The target is the putative host cell surface-exposed lipoprotein Ltp-like HTH region domain-containing protein from Microlunatus sp. Gsoil 973.

Target sequence: MGGMSKKGLIDQLSSPYGEGFDRADAKFAVNHITVNWNHQAALSAESYLEMGGMSESALIDQLHSPYGEQFTLKQARYGAHYAYTHH

Starting nanobody, numbered sequentially along the chain: QVQLQESGGGLVQAGGSLRLSCAASGSISSFYRMGWYRQAPGKQRELVAHSYIGGLPVYADSVKGRFTISRDNAKNTVYLQMNSLKPEDTAVYYCNAKRGGIFFEEGDYWGQGTQVTVSS

Modelled complex:
Amino acid sequence: MGGMSKKGLIDQLSSPYGEGFDRADAKFAVNHITVNWNHQAALSAESYLEMGGMSESALIDQLHSPYGEQFTLKQARYGAHYAYTHH
Amino acid sequence: QVQLQESGGGLVQAGGSLRLSCAASGSISSFYRMGWYRQAPGKQRELVAHSYIGGLPVYADSVKGRFTISRDNAKNTVYLQMNSLKPEDTAVYYCNAKRGGIFFEEGDYWGQGTQVTVSS
């Protein structure tokens, strides 16, 4: 089971087909909780490795995809490195 | 209780096309990520495409330009249009749907798979 980025969570909460919250409210809620987003990136990276091999650079690109998983580059680098060193 | 049902697989000649469908039942809201994975005999399952709620599709390099994922959020259904098929695309194609767990119970659901066979 993988992690979720901050922007991905906002999208799920605020989509009319998702949870349907107003986007400003979704942003407020997500910005006012304590979540280790680096750890979320690591969980996501581990999930991708479990499904099939990816190079560390391919994992970074997958996690950082600005319209996909939407982790920041720093988070994506952290998560991919963690998954490879603790795999 | 979420169930995923794939359809549209089959036998096709190289260069041909197929359209896969995956309908999710048992959920009142859409998933933040739906997608397709495939597994050929003796190989690991690999990502083919993801569709994100509110985002743009992501594709494996091996299928970019040939495959298109699309989504009907109102029907909780994801489609995979596969064009210019090659024998190397032969695999069981699995639908996957994912819901995040930070505010809600985490969910990661898989279909039973549909066979795609591309003959040369």

All structures and outcomes described here were computed, and none was measured in an experiment.

## Design 1: Y52F and K98Q

Pairing Y52F in CDR2 with K98Q in CDR3 came out behind the starting nanobody in the prediction. Phe52 still lay against the target's Gly68 and Glu69, but without tyrosine's hydroxyl it lost the hydrogen bonds to Tyr48 and Glu69. Gln98 only grazed the target's Gly2, where lysine had rested. Either loss could have mattered.

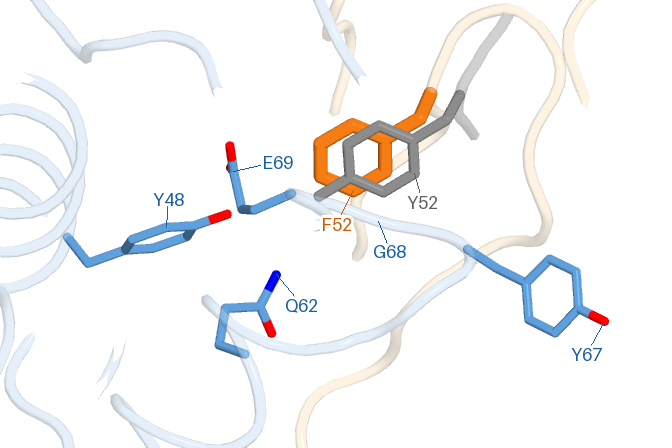
Y52F beside target Tyr48, Gln62 and Glu69, with the old side chain gray, the new one orange and target residues blue. Each close-up shows one of several predicted models, with close polar atoms joined by dashes; only those that persist from model to model count as bonds in the text.

## Design 2: Y32T, Y52R and V58A

The calculation strongly disfavored Y32T in CDR1 combined with Y52R and V58A in CDR2. No reliable binding arrangement emerged. The swaps removed Tyr32's ring from the target's Met4 and Gln12, and Tyr52's from Gly68 and Glu69, plausibly a greater cost than shortening the lightly engaged Val58.

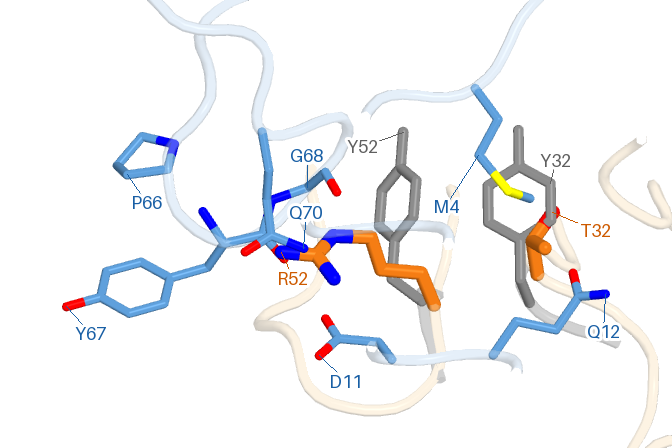
Y52R and Y32T laid onto the earlier pose, near target Met4, Gln12, Tyr67 and Gly68.

## Design 3: Y32D

On its own, Y32D came out far behind, and the model could not place the nanobody with confidence. A short, charged aspartate probably could not replace the broad surface that tyrosine offered the target's Met4 and Gln12.

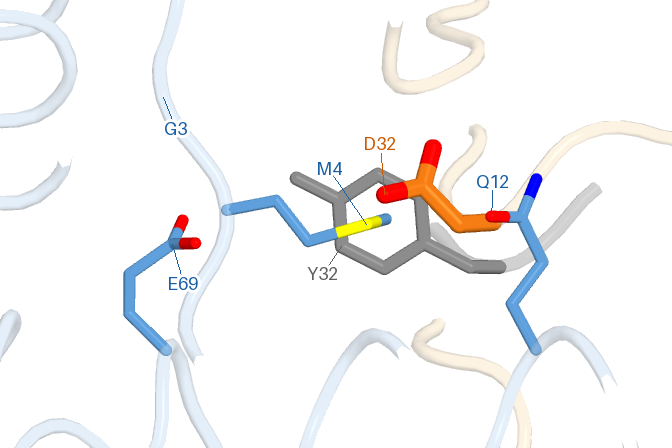
Y32D with target Met4, Gln12 and Glu69.

## Design 4: G107R

G107R in CDR3 was also heavily disfavored, leaving the pose uncertain. Gly107 had only brushed the target's Met1, so its contacts did not explain the result. The loop may have needed glycine's small size or backbone freedom.

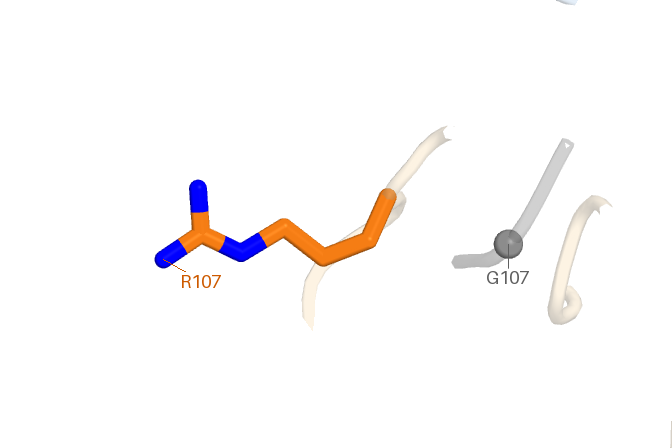
G107R, with no target residue close enough to be drawn.

## Design 5: S30L and K98R

With S30L in CDR1 and K98R in CDR3, the prediction fell behind the current lead, still the starting nanobody. Leu30's backbone hydrogen-bonded to the target's Gln12, and Arg98 kept the Gly2 contact while bonding to Ser47. The binder's Ile53 traded Ser15 for Gln12 and Gly18. These mostly added contacts gave no clear reason for the decline.

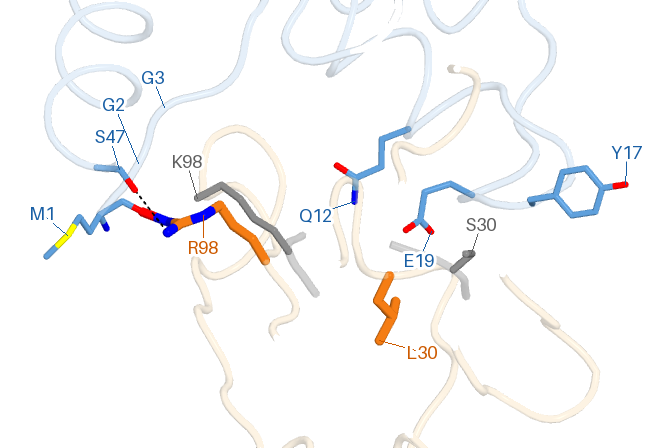
K98R and S30L near target Gly2, Gln12, Tyr17 and Ser47.

## Design 6: I53Y and V58L

Two CDR2 swaps, I53Y and V58L, came out well behind, without a dependable pose. Ile53 had nestled against the target's Asp11, Ser15 and Tyr17, where a tyrosine may have been too bulky, though Leu58's share was unknown.

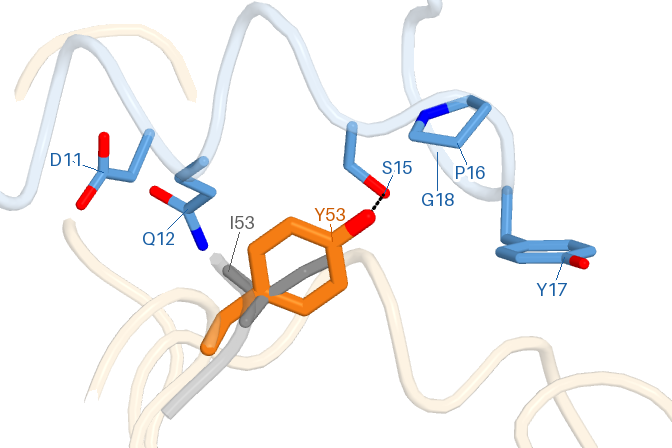
I53Y among target Asp11, Gln12, Ser15 and Tyr17.

## Design 7: P57F and V58N

The calculation strongly favored P57F with V58N in CDR2, and this design became the current lead. Unlike proline, phenylalanine has a backbone NH, and position 57 took over from Leu56 a backbone-to-backbone hydrogen bond with the target's Tyr67. Asn58 made only glancing contact, as valine had.

Elsewhere, the binder's Tyr32 gained a hydrogen bond to Glu69, Ile53 reached Gln12 and Leu56 reached Gln70, while Asp108 drew away from Met1. This suggested a better-seated loop, though neither swap was tested alone.

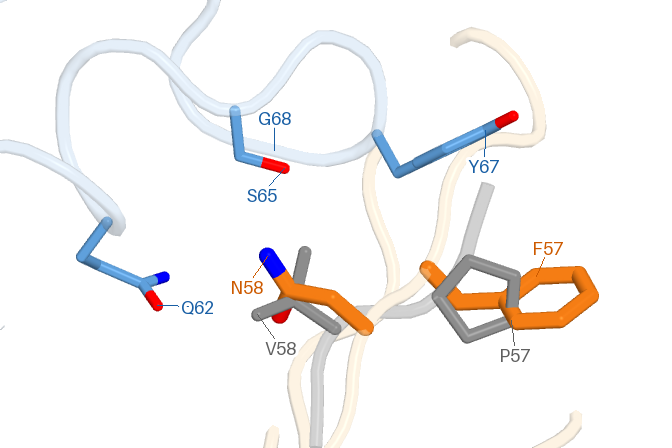
V58N and P57F beside target Gln62, Ser65, Tyr67 and Gly68.

## Design 8: Y32P, G100L and E106D

Y32P in CDR1, together with G100L and E106D in CDR3, landed far behind in the prediction and yielded no trustworthy complex. Tyr32 had been covering the target's Met4, Gly8 and Gln12 and bonding to Glu69. Its loss was the likeliest cause, although the CDR3 swaps near the target's Met4 and Met1 may have contributed.

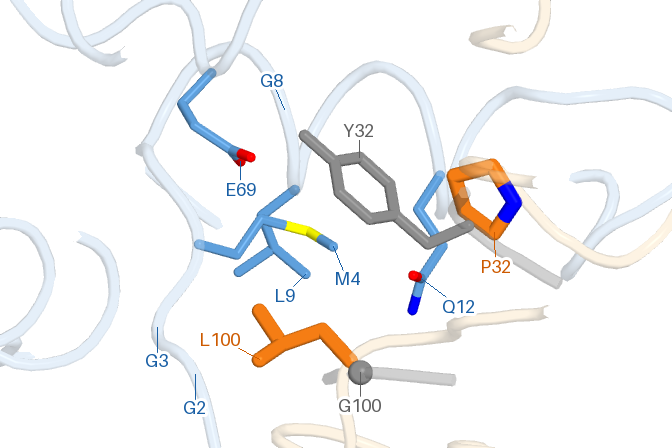
Y32P and G100L near target Met4, Gly8, Gln12 and Glu69.

## Design 9: E106L

The single CDR3 swap E106L was disfavored. Leucine leaned on the target's Met1 just as glutamate had, so the contacts left the outcome unexplained. A greasier side chain was not automatically an improvement beside methionine.

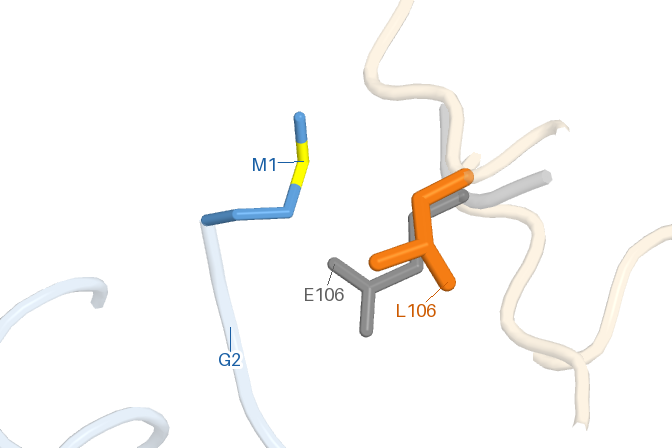
E106L next to target Met1 and Gly2.

## Design 10: G54E, I102P and D108N

G54E in CDR2, plus I102P and D108N in CDR3, came out far behind. Glu54 and Asn108 gained hydrogen bonds to the target's Ser15 and Ser47, respectively. However, Ile102 had sat against the target's hydrophobic Leu9, Val35 and Trp37, whereas Pro102 met only Ile33. The binder's Tyr32 also lost its bond to Glu69. The new polar contacts apparently could not offset such losses.

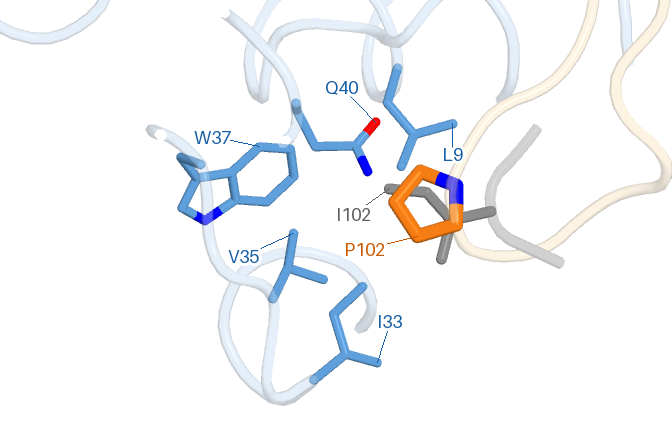
I102P with target Leu9, Ile33, Val35 and Trp37.

## Design 11: L56N, N58Y and G101N

Combining L56N and N58Y in CDR2 with G101N in CDR3 came out ahead, and all three joined the current lead. Asn56 stayed against the target's Tyr67 and, though it left Gln70, added hydrogen bonds to the backbone of Tyr67 and Gly68. Tyr58 spread across target residues that asparagine had only skimmed (Gln62, Ser65, Tyr67 and Gly68) and hydrogen-bonded to Asp61.

Asn101 settled against the target's Met4, Leu9 and Gln12, bonding to the last, while Ile102 let go of Trp37. Each new side chain offered both surface and a polar group, but their contributions could not be separated.

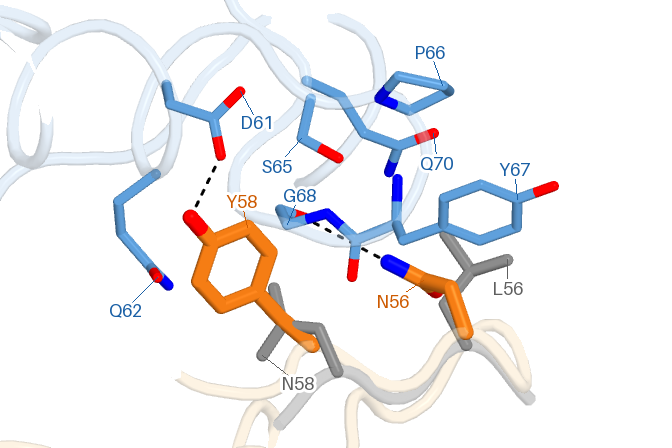
N58Y and L56N along target Asp61, Gln62, Ser65, Tyr67 and Gly68.

## Design 12: N101Q, F103L and E106R

The CDR3 trio N101Q, F103L and E106R was strongly disfavored. Gln101, one carbon longer than asparagine, lost the hydrogen bond to the target's Gln12 and hardly reached Met4. Leu103 did not hold the Leu9 and Ile33 contacts of the larger phenylalanine, while Arg106 rested on Met1. Even conservative swaps seemed to spoil this loop's fit.

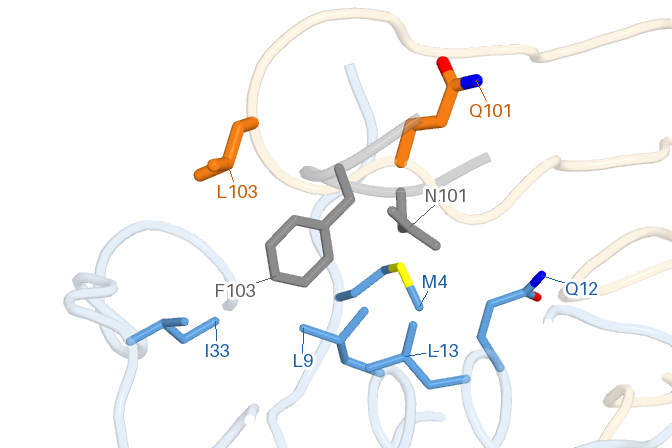
N101Q and F103L near target Met4, Leu9, Gln12 and Ile33.

## Design 13: Y32I and R33Y

Making Y32I and R33Y in CDR1 put the design far behind, with no settled pose. Besides removing Tyr32's ring, the pair eliminated Arg33's salt bridge to the target's Glu69 and its hydrogen bond to Tyr48. Neither replacement could supply the positive charge.

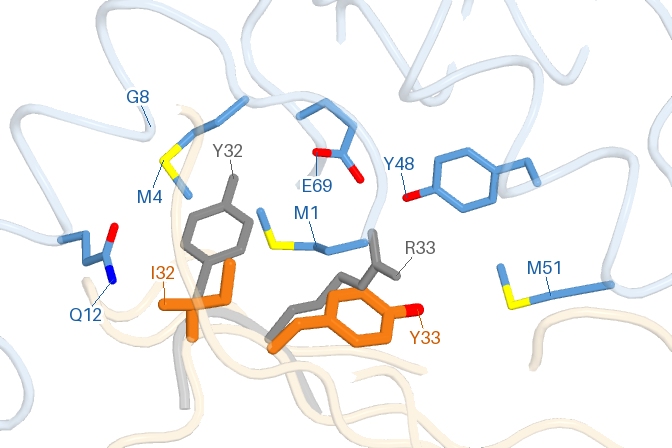
Y32I and R33Y with target Met4, Gln12, Tyr48 and Glu69.

## Design 14: S29T and G100Y

The calculation disfavored S29T in CDR1 with G100Y in CDR3. Thr29, like serine, stayed at the fringe near the target's Tyr17. Tyr100 added contact along Gly2, Gly3 and Met4 and bonded to Gly3's backbone, but the binder's Ile53 lost Tyr17. The extra bulk may have shifted the nanobody.

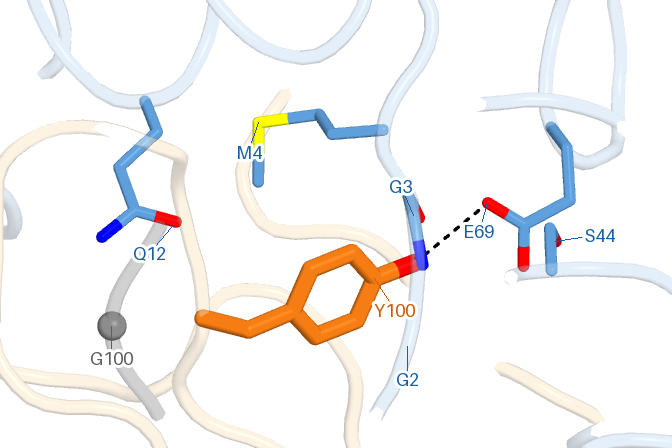
G100Y beside target Gly2, Gly3 and Met4.

## Design 15: R33V

R33V in CDR1 came out far behind in the prediction. Short, uncharged valine made no lasting contact where arginine had engaged the target's Glu69 and Tyr48, and small gains elsewhere did not compensate. As a lone swap, it showed that the prediction depended on Arg33, probably for its reach and charge.

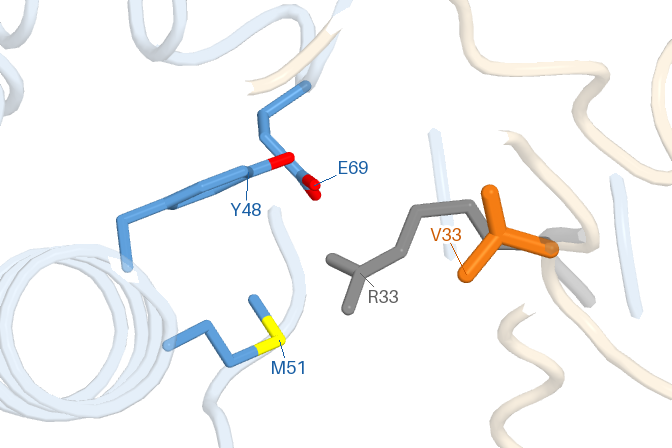
R33V facing target Tyr48, Met51 and Glu69.

## Design 16: E105P

E105P in CDR3 was favored by the calculation and was kept. Glu105 had found no consistent partner, whereas Pro105 lay against the target's Met1. Proline's nonpolar ring suited methionine and may also have steadied the loop.

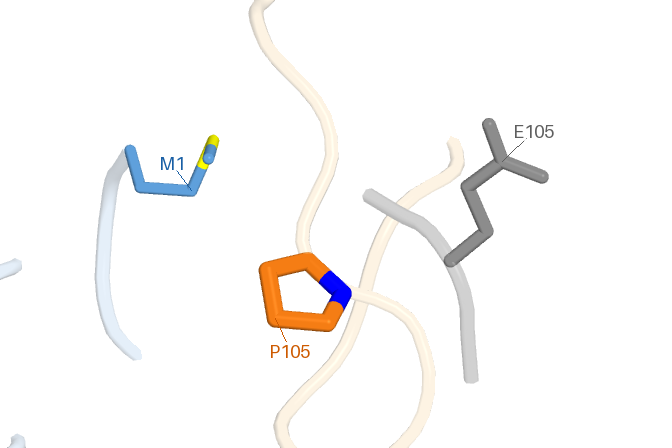
E105P near target Met1, with the old binder laid onto the new pose.

## What the target wants

Design 16 was the best overall, carrying L56N, P57F, V58Y, G101N and E105P. It came out far ahead of the start, with a confidently predicted interface.

Final sequence: QVQLQESGGGLVQAGGSLRLSCAASGSISSFYRMGWYRQAPGKQRELVAHSYIGGNFYYADSVKGRFTISRDNAKNTVYLQMNSLKPEDTAVYYCNAKRGNIFFPEGDYWGQGTQVTVSS

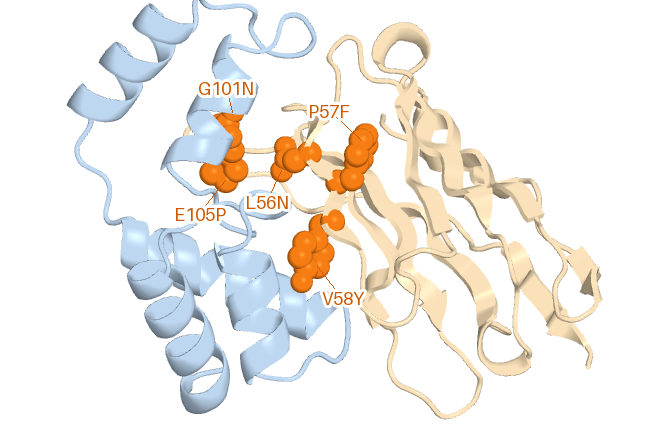
The final complex, with the target pale blue, the binder pale orange and side chains that differ from the start as orange spheres.

The predictions favor a polar network around the target's Tyr48 and Glu69, supplied by the binder's long, positive Arg33 and the hydroxyl of Tyr52. They also favor a large aromatic at binder position 32, over the target's Met4, Gly8 and Gln12. Arg33 and Tyr32 have the firmest support, since each was swapped alone.

Along the target's stretch from Asp61 to Gly68, the favored CDR2 has a small amide at 56, phenylalanine rather than proline at 57 and tyrosine at 58, although these arrived in combinations. Ile53 provides a compact hydrophobic contact with the target's Tyr17. In CDR3, the predictions favor Asn101 bonding to the target's Gln12, hydrophobic Ile102 and Phe103 around Leu9, Ile33 and Val35, and Pro105 against Met1. Framework residues Tyr37 and Trp110, never varied, cover the target's Met51.

The calculations argue against shrinking Tyr32, removing Arg33's charge, putting leucine at 106 or putting arginine in place of Gly107. More tentatively, they discourage bulkier residues at 53 and 100 and disturbing positions 101 to 103. Added contacts alone were a poor guide, since several designs gained hydrogen bonds and still came out behind.